# Side-chain replacements in a minibinder against an adenylate kinase homolog

The target was the adenylate kinase isoenzyme 6 homolog from Caryophyllales, and the binder was a helical miniprotein of 72 residues. All structures and binding effects described here were predicted by computer, and none was measured at the bench.

Target sequence: MVRGKPNILITGTPGTGKTTFSSALAEATQLRHVNIGELVKEKNLHDGWDEEFDCHIINEDLVCDELENMMEAGGIIVDYHGCDFFPERWFDRVVVLQTDNSILYDRLSKRGYSGSKLSNNIECEIFQMLLEEAKESYQEDIVVAMKSDSIDDINKNVSDLTDWVASWCNNSAQSDNMRD

Starting design: SELRILIYEIVVILRELVEETFKDASSPKQKKRKKVAMDLLDKMEDRASTEPEIKIVIYIWMVEIVFYILSQ

Modelled complex:
């Protein structure tokens, strides 16, 4: 079965604007935005608490079980700071947001990040760890990096992805017509 | 390698600079900045010791963010 609307993964280090971008993209495309962090809390899809990083230890199998049916139906924007445990077949595009190191430091500092939580996330962005993980987990032709330093960047990225969604839907409709 | 040794020497110099910059720090905000700068230098040192190939541009970026923190 071919889904009629694409699935998109939006990933990036905390502070790169994933949720703002995903929400704006959902509004522009009428796709459904799913924030994994909120879903995990709402449905208790975790194995407890990580005291060092002040976060839940997500249960990846429970997350995948929760999402399976909606991902098969299509039209989902998944927003999460990771990428490597989702089934590869779920996504038609994987977007990795990137933010200048100083801008990221300022954003995370204003959120109250400090100590190892702040330094770990800056290291992650410096080494482009999520982009490398995405290239290892998905076909490279569906992985794209996007600059996310400002609201103007977000607006450009939303426009670019909106055009991509329209093209994807058109190509999917053409494939269905040619099957007959 | 020569590059690993240079990175370690830069880390020593930068730790001394961080200590001097924050030697009179008494506010929680300044203590947090010092902690983050030192954590980044620890990560720089650890990465240099464990990486099979060193990409110098990444270490330049780490040095740049440390100086950014010091300038706050």
């Amino acid at each position: 079965m071919v889904r009629g609307k694409p699935n998109i993964l939006i990933t990036g280090t905390p502070g790169t604007g994933k949720t703002t971008f995903s929400s704006a993209l959902a509004e522009a495309t009428q796709l459904r935005h799913v924030n994994i962090g909120e879903l995990v809390k709402e449905k208790n899809l975790h194995d407890g608490w990580d005291e060092e990083f002040d976060c839940h230890i997500i249960n990846e199998d429970l997350v995948c079980d929760e999402l399976e049916n909606m991902m098969e139906a299509g039209g989902i924007i998944v927003d999460y700071h990771g990428c490597d445990f989702f089934p590869e077949r779920w996504f038609d595009r994987v977007v990795v947001l990137q933010t200048d190191n100083s801008i990221l430091y300022d954003r995370l500092s204003k959120r109250g990040y400090s100590g190892s939580k702040l330094s770990n996330n800056i290291e992650c962005e410096i080494f482009q760890m999520l982009l490398e993980e995405a290239k290892e987990s998905y076909q490279e032709d569906i992985v794209v990096a996007m600059k996310s330093d400002s609201i103007d960047d977000i607006n450009k990225n939303v426009s670019d992805l909106t055009d991509w969604v329209a093209s994807w839907c058109n190509n999917s409709a053409q494939s269905d017509n040619m099957r007959d | 390698s020569e590059l690993r040794i240079l990175i370690y020497e830069i880390v020593v110099i930068l730790r001394e600079l961080v200590e001097e910059t924050f030697k009179d720090a008494s506010s929680p905000k300044q203590k947090k900045r010092k902690k983050v700068a030192m954590d980044l230098l620890d990560k720089m040192e650890d990465r240099a010791s464990t990486e099979p190939e060193i990409k110098i541009v990444i270490y330049i970026w780490m040095v740049e963010i440390v100086f950014y923190i010091l300038s706050q």

The starting design laid its second and third helices against a mostly helical patch of the target, running from S102 to F127. Along binder helix 2, K35, V36, D39 and L40 met the target between G115 and I122, while K43 and R47 both formed salt bridges with target E123. On helix 3, I58, W61 and M62 covered target I126 and F127. Farther along, binder I65, Y68 and I69 gathered around target Y105.

## 1. D39H/I69V

The design carrying D39H/I69V scored far below the start. On helix 2, D39 had hydrogen-bonded to target S119, and on helix 3, I69 had rested against target Y105. The variant could not be placed reliably on the target, so its contacts were unknown, and this comparison could not divide the loss between the replacements.

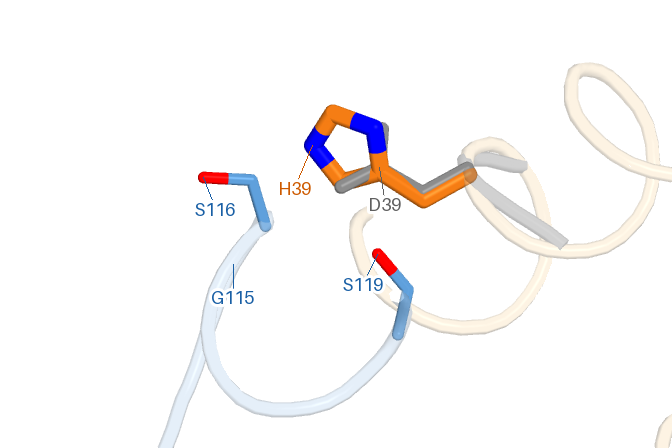
D39H is overlaid on the earlier pose, with the old side chain gray, the new one orange and target G115, S116 and S119 blue. Throughout, dashed lines are the polar contacts of just the one model drawn; the text counts only contacts that most of the models share.

## 2. R47M/I69R

With R47M/I69R, predicted binding was reduced. Methionine could not reproduce the salt bridge from binder R47 to target E123, and arginine put a long, charged side chain where I69 had touched target Y105. Either change might have hurt, but no dependable binding geometry emerged to distinguish them.

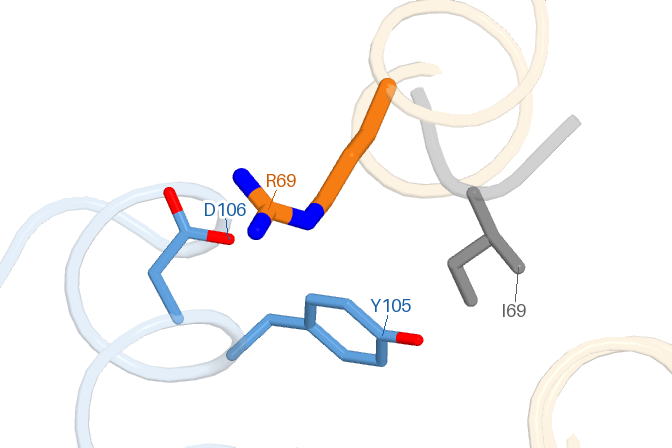
I69R is superimposed on the earlier pose beside target Y105 and D106.

## 3. Y68T

Y68T came out behind the start in the prediction. This helix 3 tyrosine had lain against target S102, Y105 and D106 and hydrogen-bonded to D106. Threonine kept a hydroxyl group but probably lacked the reach and broad surface of the ring, although the variant's placement was too uncertain to confirm that.

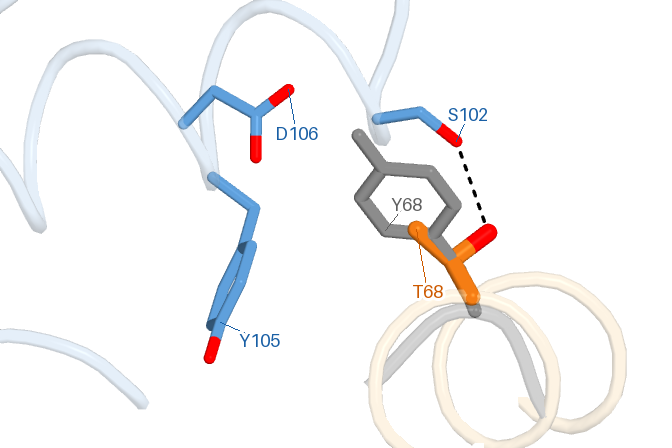
Y68T appears with target S102, Y105 and D106.

## 4. I65L/Y68R

The pair I65L/Y68R scored below the start, which remained the running best. Binder I65 had fitted against target Y105 and I122, and leucine offered the same volume with different branching. Arginine meanwhile removed the aromatic ring one helical turn away. Without a trustworthy model of the complex, the effect of leucine itself stayed unresolved.

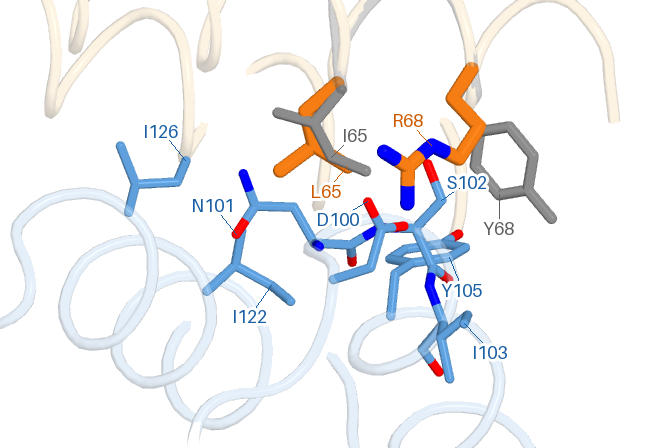
I65L/Y68R is laid onto the earlier pose near target residues including S102, Y105 and I122.

## 5. Y68R

On its own, Y68R reduced predicted binding. Arginine might have seemed a natural partner for the acidic target D106, yet the design found no well-defined position on the target. Together with the threonine result, this suggested that the site preferred tyrosine's combination of flat ring and hydroxyl to polar character alone.

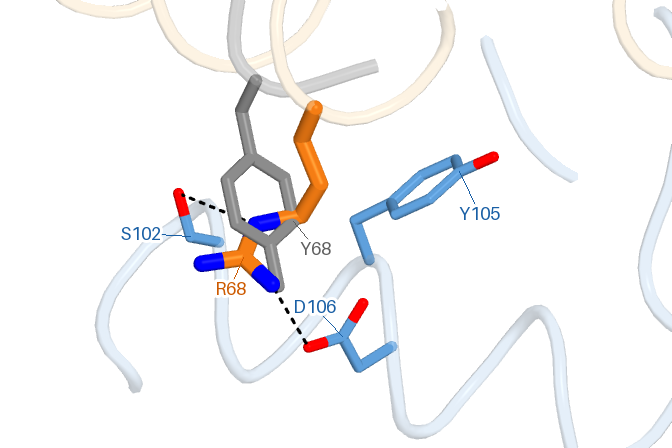
Y68R is shown beside target S102, Y105 and D106.

## 6. R33K/K35Q

R33K/K35Q left predicted binding essentially unchanged and was not carried forward. Position 33 on helix 2 only grazed target Y105, whether it held arginine or lysine. Binder K35 had touched the target loop at G115, whereas Q35 made no lasting contact, so that interaction apparently contributed little.

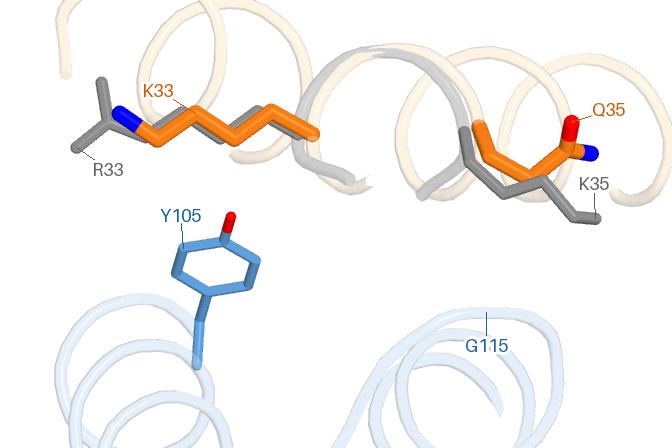
R33K/K35Q is drawn with target Y105 and G115.

## 7. R47K

The R47K design scored below the running best. From helix 2, R47 had paired with target E123 while leaning on F127. Lysine preserved the charge, but the complex became uncertain. Arginine's longer reach and flat guanidinium group may have let it serve the carboxylate and the aromatic ring together, in a way that neither lysine nor methionine could.

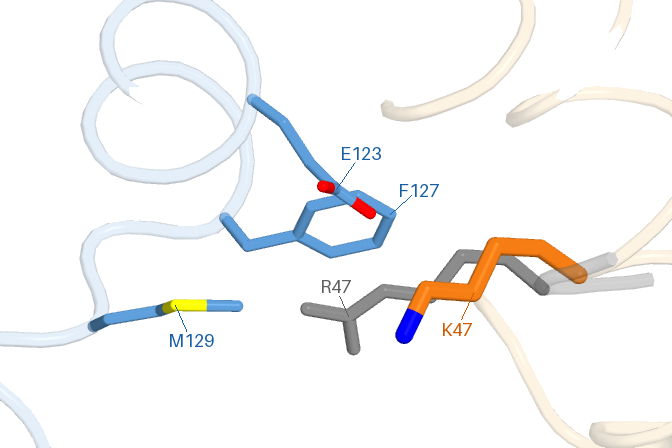
R47K appears alongside target E123, F127 and M129.

## 8. V36Y

V36Y came out far behind in the prediction. The compact valine on helix 2 had sat against target L118. A much larger tyrosine plausibly crowded this spot and held the helix away from the target, though the calculation gave no reliable arrangement in which to check for a clash.

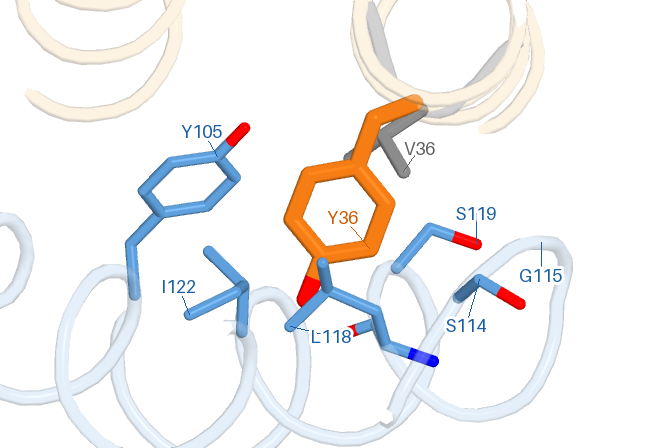
V36Y is overlaid on the earlier pose among target residues including G115, L118, S119 and I122.

## 9. K43V/I65A

Predicted binding was greatly reduced by K43V/I65A. Binder K43 had touched target S119, hydrogen-bonded to N120 and formed a salt bridge with E123, and valine could make neither polar interaction. Alanine also removed much of the hydrocarbon that I65 had presented to target Y105 and I122. The variant had no convincing placement, and the two effects could not be separated.

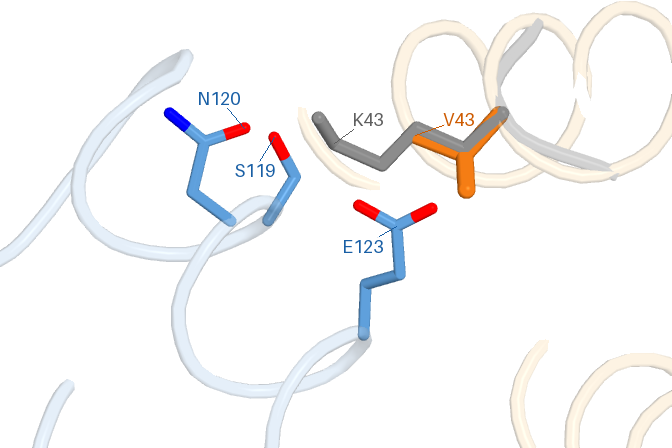
K43V is superimposed on the earlier pose with target S119, N120 and E123.

## 10. K43E

The single replacement K43E scored far below the running best. It put a negative charge where lysine had engaged target N120 and the negative E123. No clear binding geometry emerged, but a lost salt bridge, compounded here by repulsion, was a likely cause. Both designs lacking K43 fared very poorly, consistent with a need for positive charge there.

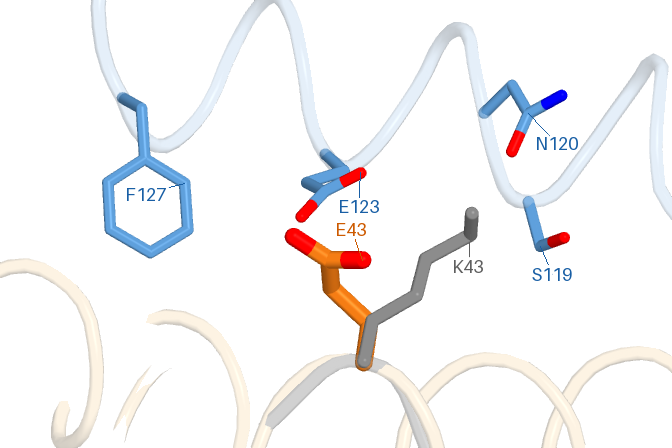
K43E is laid onto the earlier pose near target S119, N120, E123 and F127.

## 11. K32D/L40V

K32D/L40V improved predicted binding, and this design became the running best. On helix 2, K32 had scarcely reached target S114, whereas D32 settled against it and hydrogen-bonded to the backbone of G115. A short carboxylate suited such a loop, where a backbone NH could act as donor.

V40 gave up the contacts that L40 had made with target S119 and I122, while binder V36 gained one with target G115. The new hydrogen bond was a plausible source of the gain, but neither replacement was tested alone.

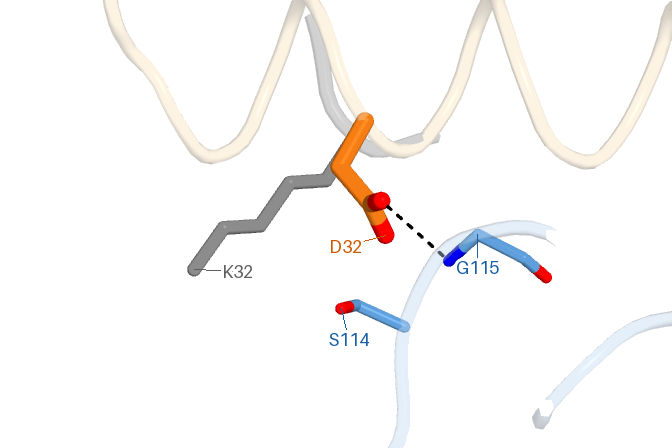
K32D is shown with target S114 and G115.

## 12. I58R

Added to K32D/L40V, I58R came out far ahead in the prediction and was kept. Isoleucine on helix 3 had contacted only target F127, while arginine extended across I126, F127 and Q128. Its long hydrocarbon stem probably covered the nonpolar residues while its charged tip suited the more polar edge of the patch.

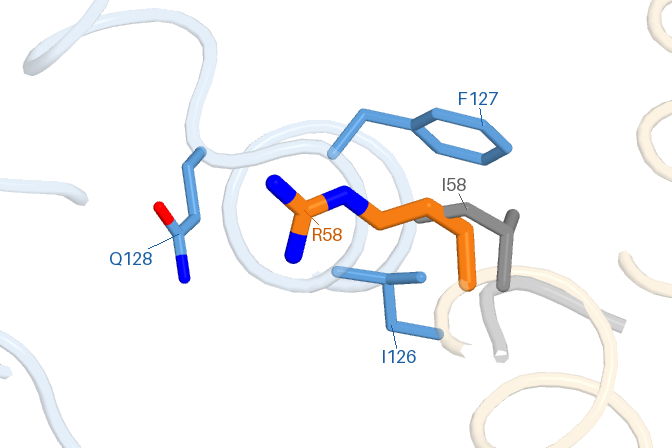
I58R appears beside target I126, F127 and Q128.

## 13. I69V

I69V scored below the new running best and was dropped. Valine still touched target Y105, just as isoleucine had, so the contacts did not explain the loss. Being one carbon smaller, it may have covered the ring less snugly.

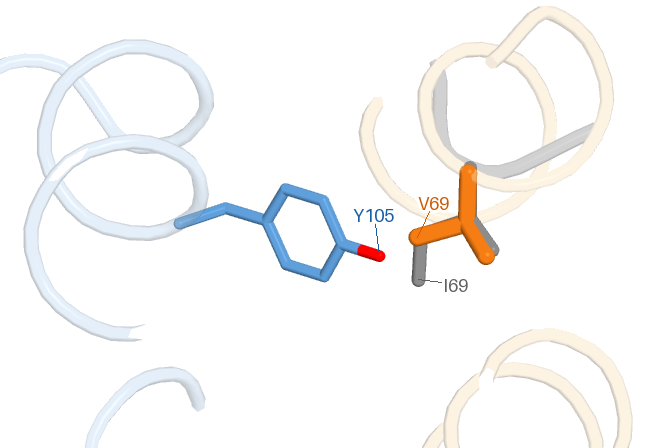
I69V is drawn next to target Y105.

## 14. W61Q

With W61Q, predicted binding was improved, and the replacement joined the running best. Both tryptophan and glutamine lay against target I126 from helix 3, leaving no obvious explanation in the contacts. A slimmer, polar side chain may have fitted more easily beside binder R58.

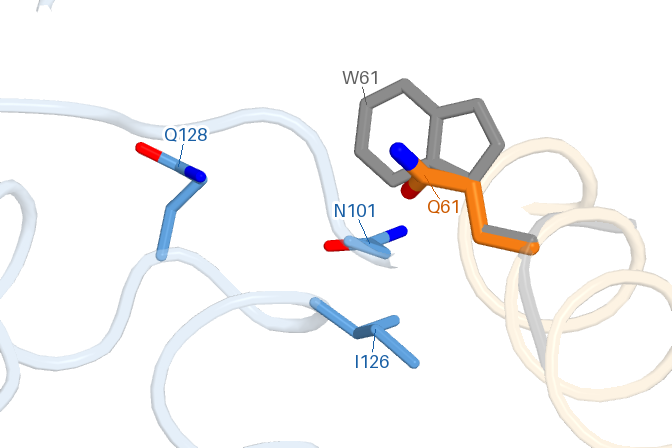
W61Q is shown with target N101, I126 and Q128.

## 15. D39H

D39H, this time alone, came out behind the running best in the prediction. Aspartate had rested on target S119 and hydrogen-bonded to it. Histidine instead met target G115 and S116, bonding to the S116 backbone, and binder V36 lost its own contact with S119. The new interactions apparently did not repay those lost. Both replacements from the first design had now proved unfavorable separately, although in later backgrounds.

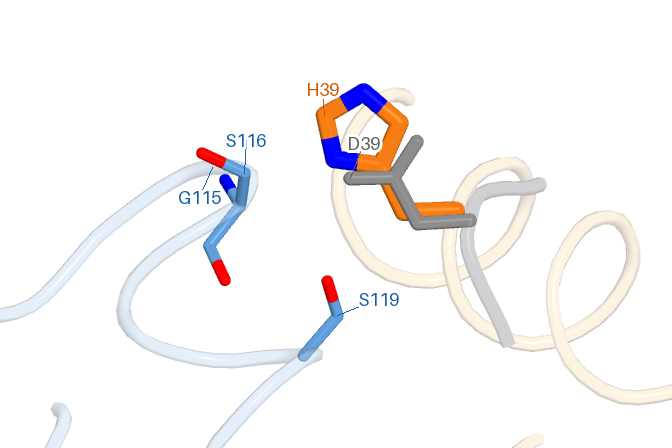
D39H appears with target G115, S116 and S119.

## The final design and the target's preferences

The best design overall carried K32D/L40V/I58R/W61Q. It scored far above the start, and its interface was predicted with confidence.

Final sequence: SELRILIYEIVVILRELVEETFKDASSPKQKDRKKVAMDVLDKMEDRASTEPEIKIVRYIQMVEIVFYILSQ

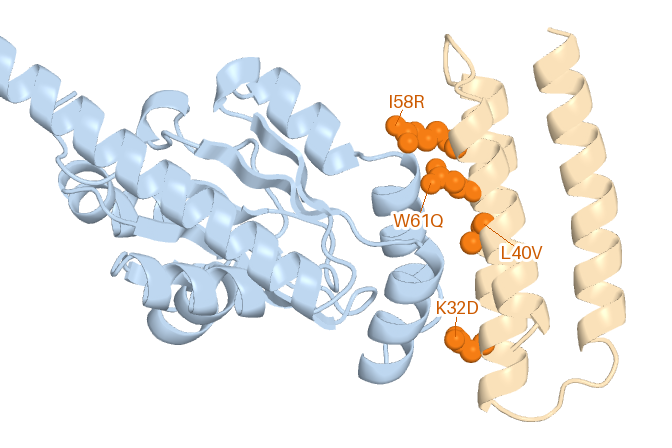
The whole final complex shows the target in pale blue and the binder in pale orange, with the K32D/L40V/I58R/W61Q side chains as orange spheres.

On binder helix 2, the predictions favored lysine at 43 and specifically arginine at 47, both paired with target E123. They also favored aspartate at 39 for target S119 and a compact valine at 36 against L118. Aspartate at 32, reaching the target G115 backbone, was supported only in combination with valine at 40. Positions 33 and 35 tolerated the mild changes tried.

On helix 3, the preferred residue at 58 was arginine, which in the final model lay across target I126 and F127 and hydrogen-bonded to the I126 backbone. Glutamine was preferred to tryptophan at 61. Binder E51, Y59 and M62 also touched target F127 but were never varied. Near target S102, Y105 and D106, the predictions favored tyrosine at 68 and isoleucine at 69, with the nonpolar I65 retained alongside, though it was never changed alone.

The changes to avoid, according to these predictions, were a negative charge facing target E123, a bulky ring at binder position 36, histidine at 39, and trimming or exchanging the side chains that covered target Y105.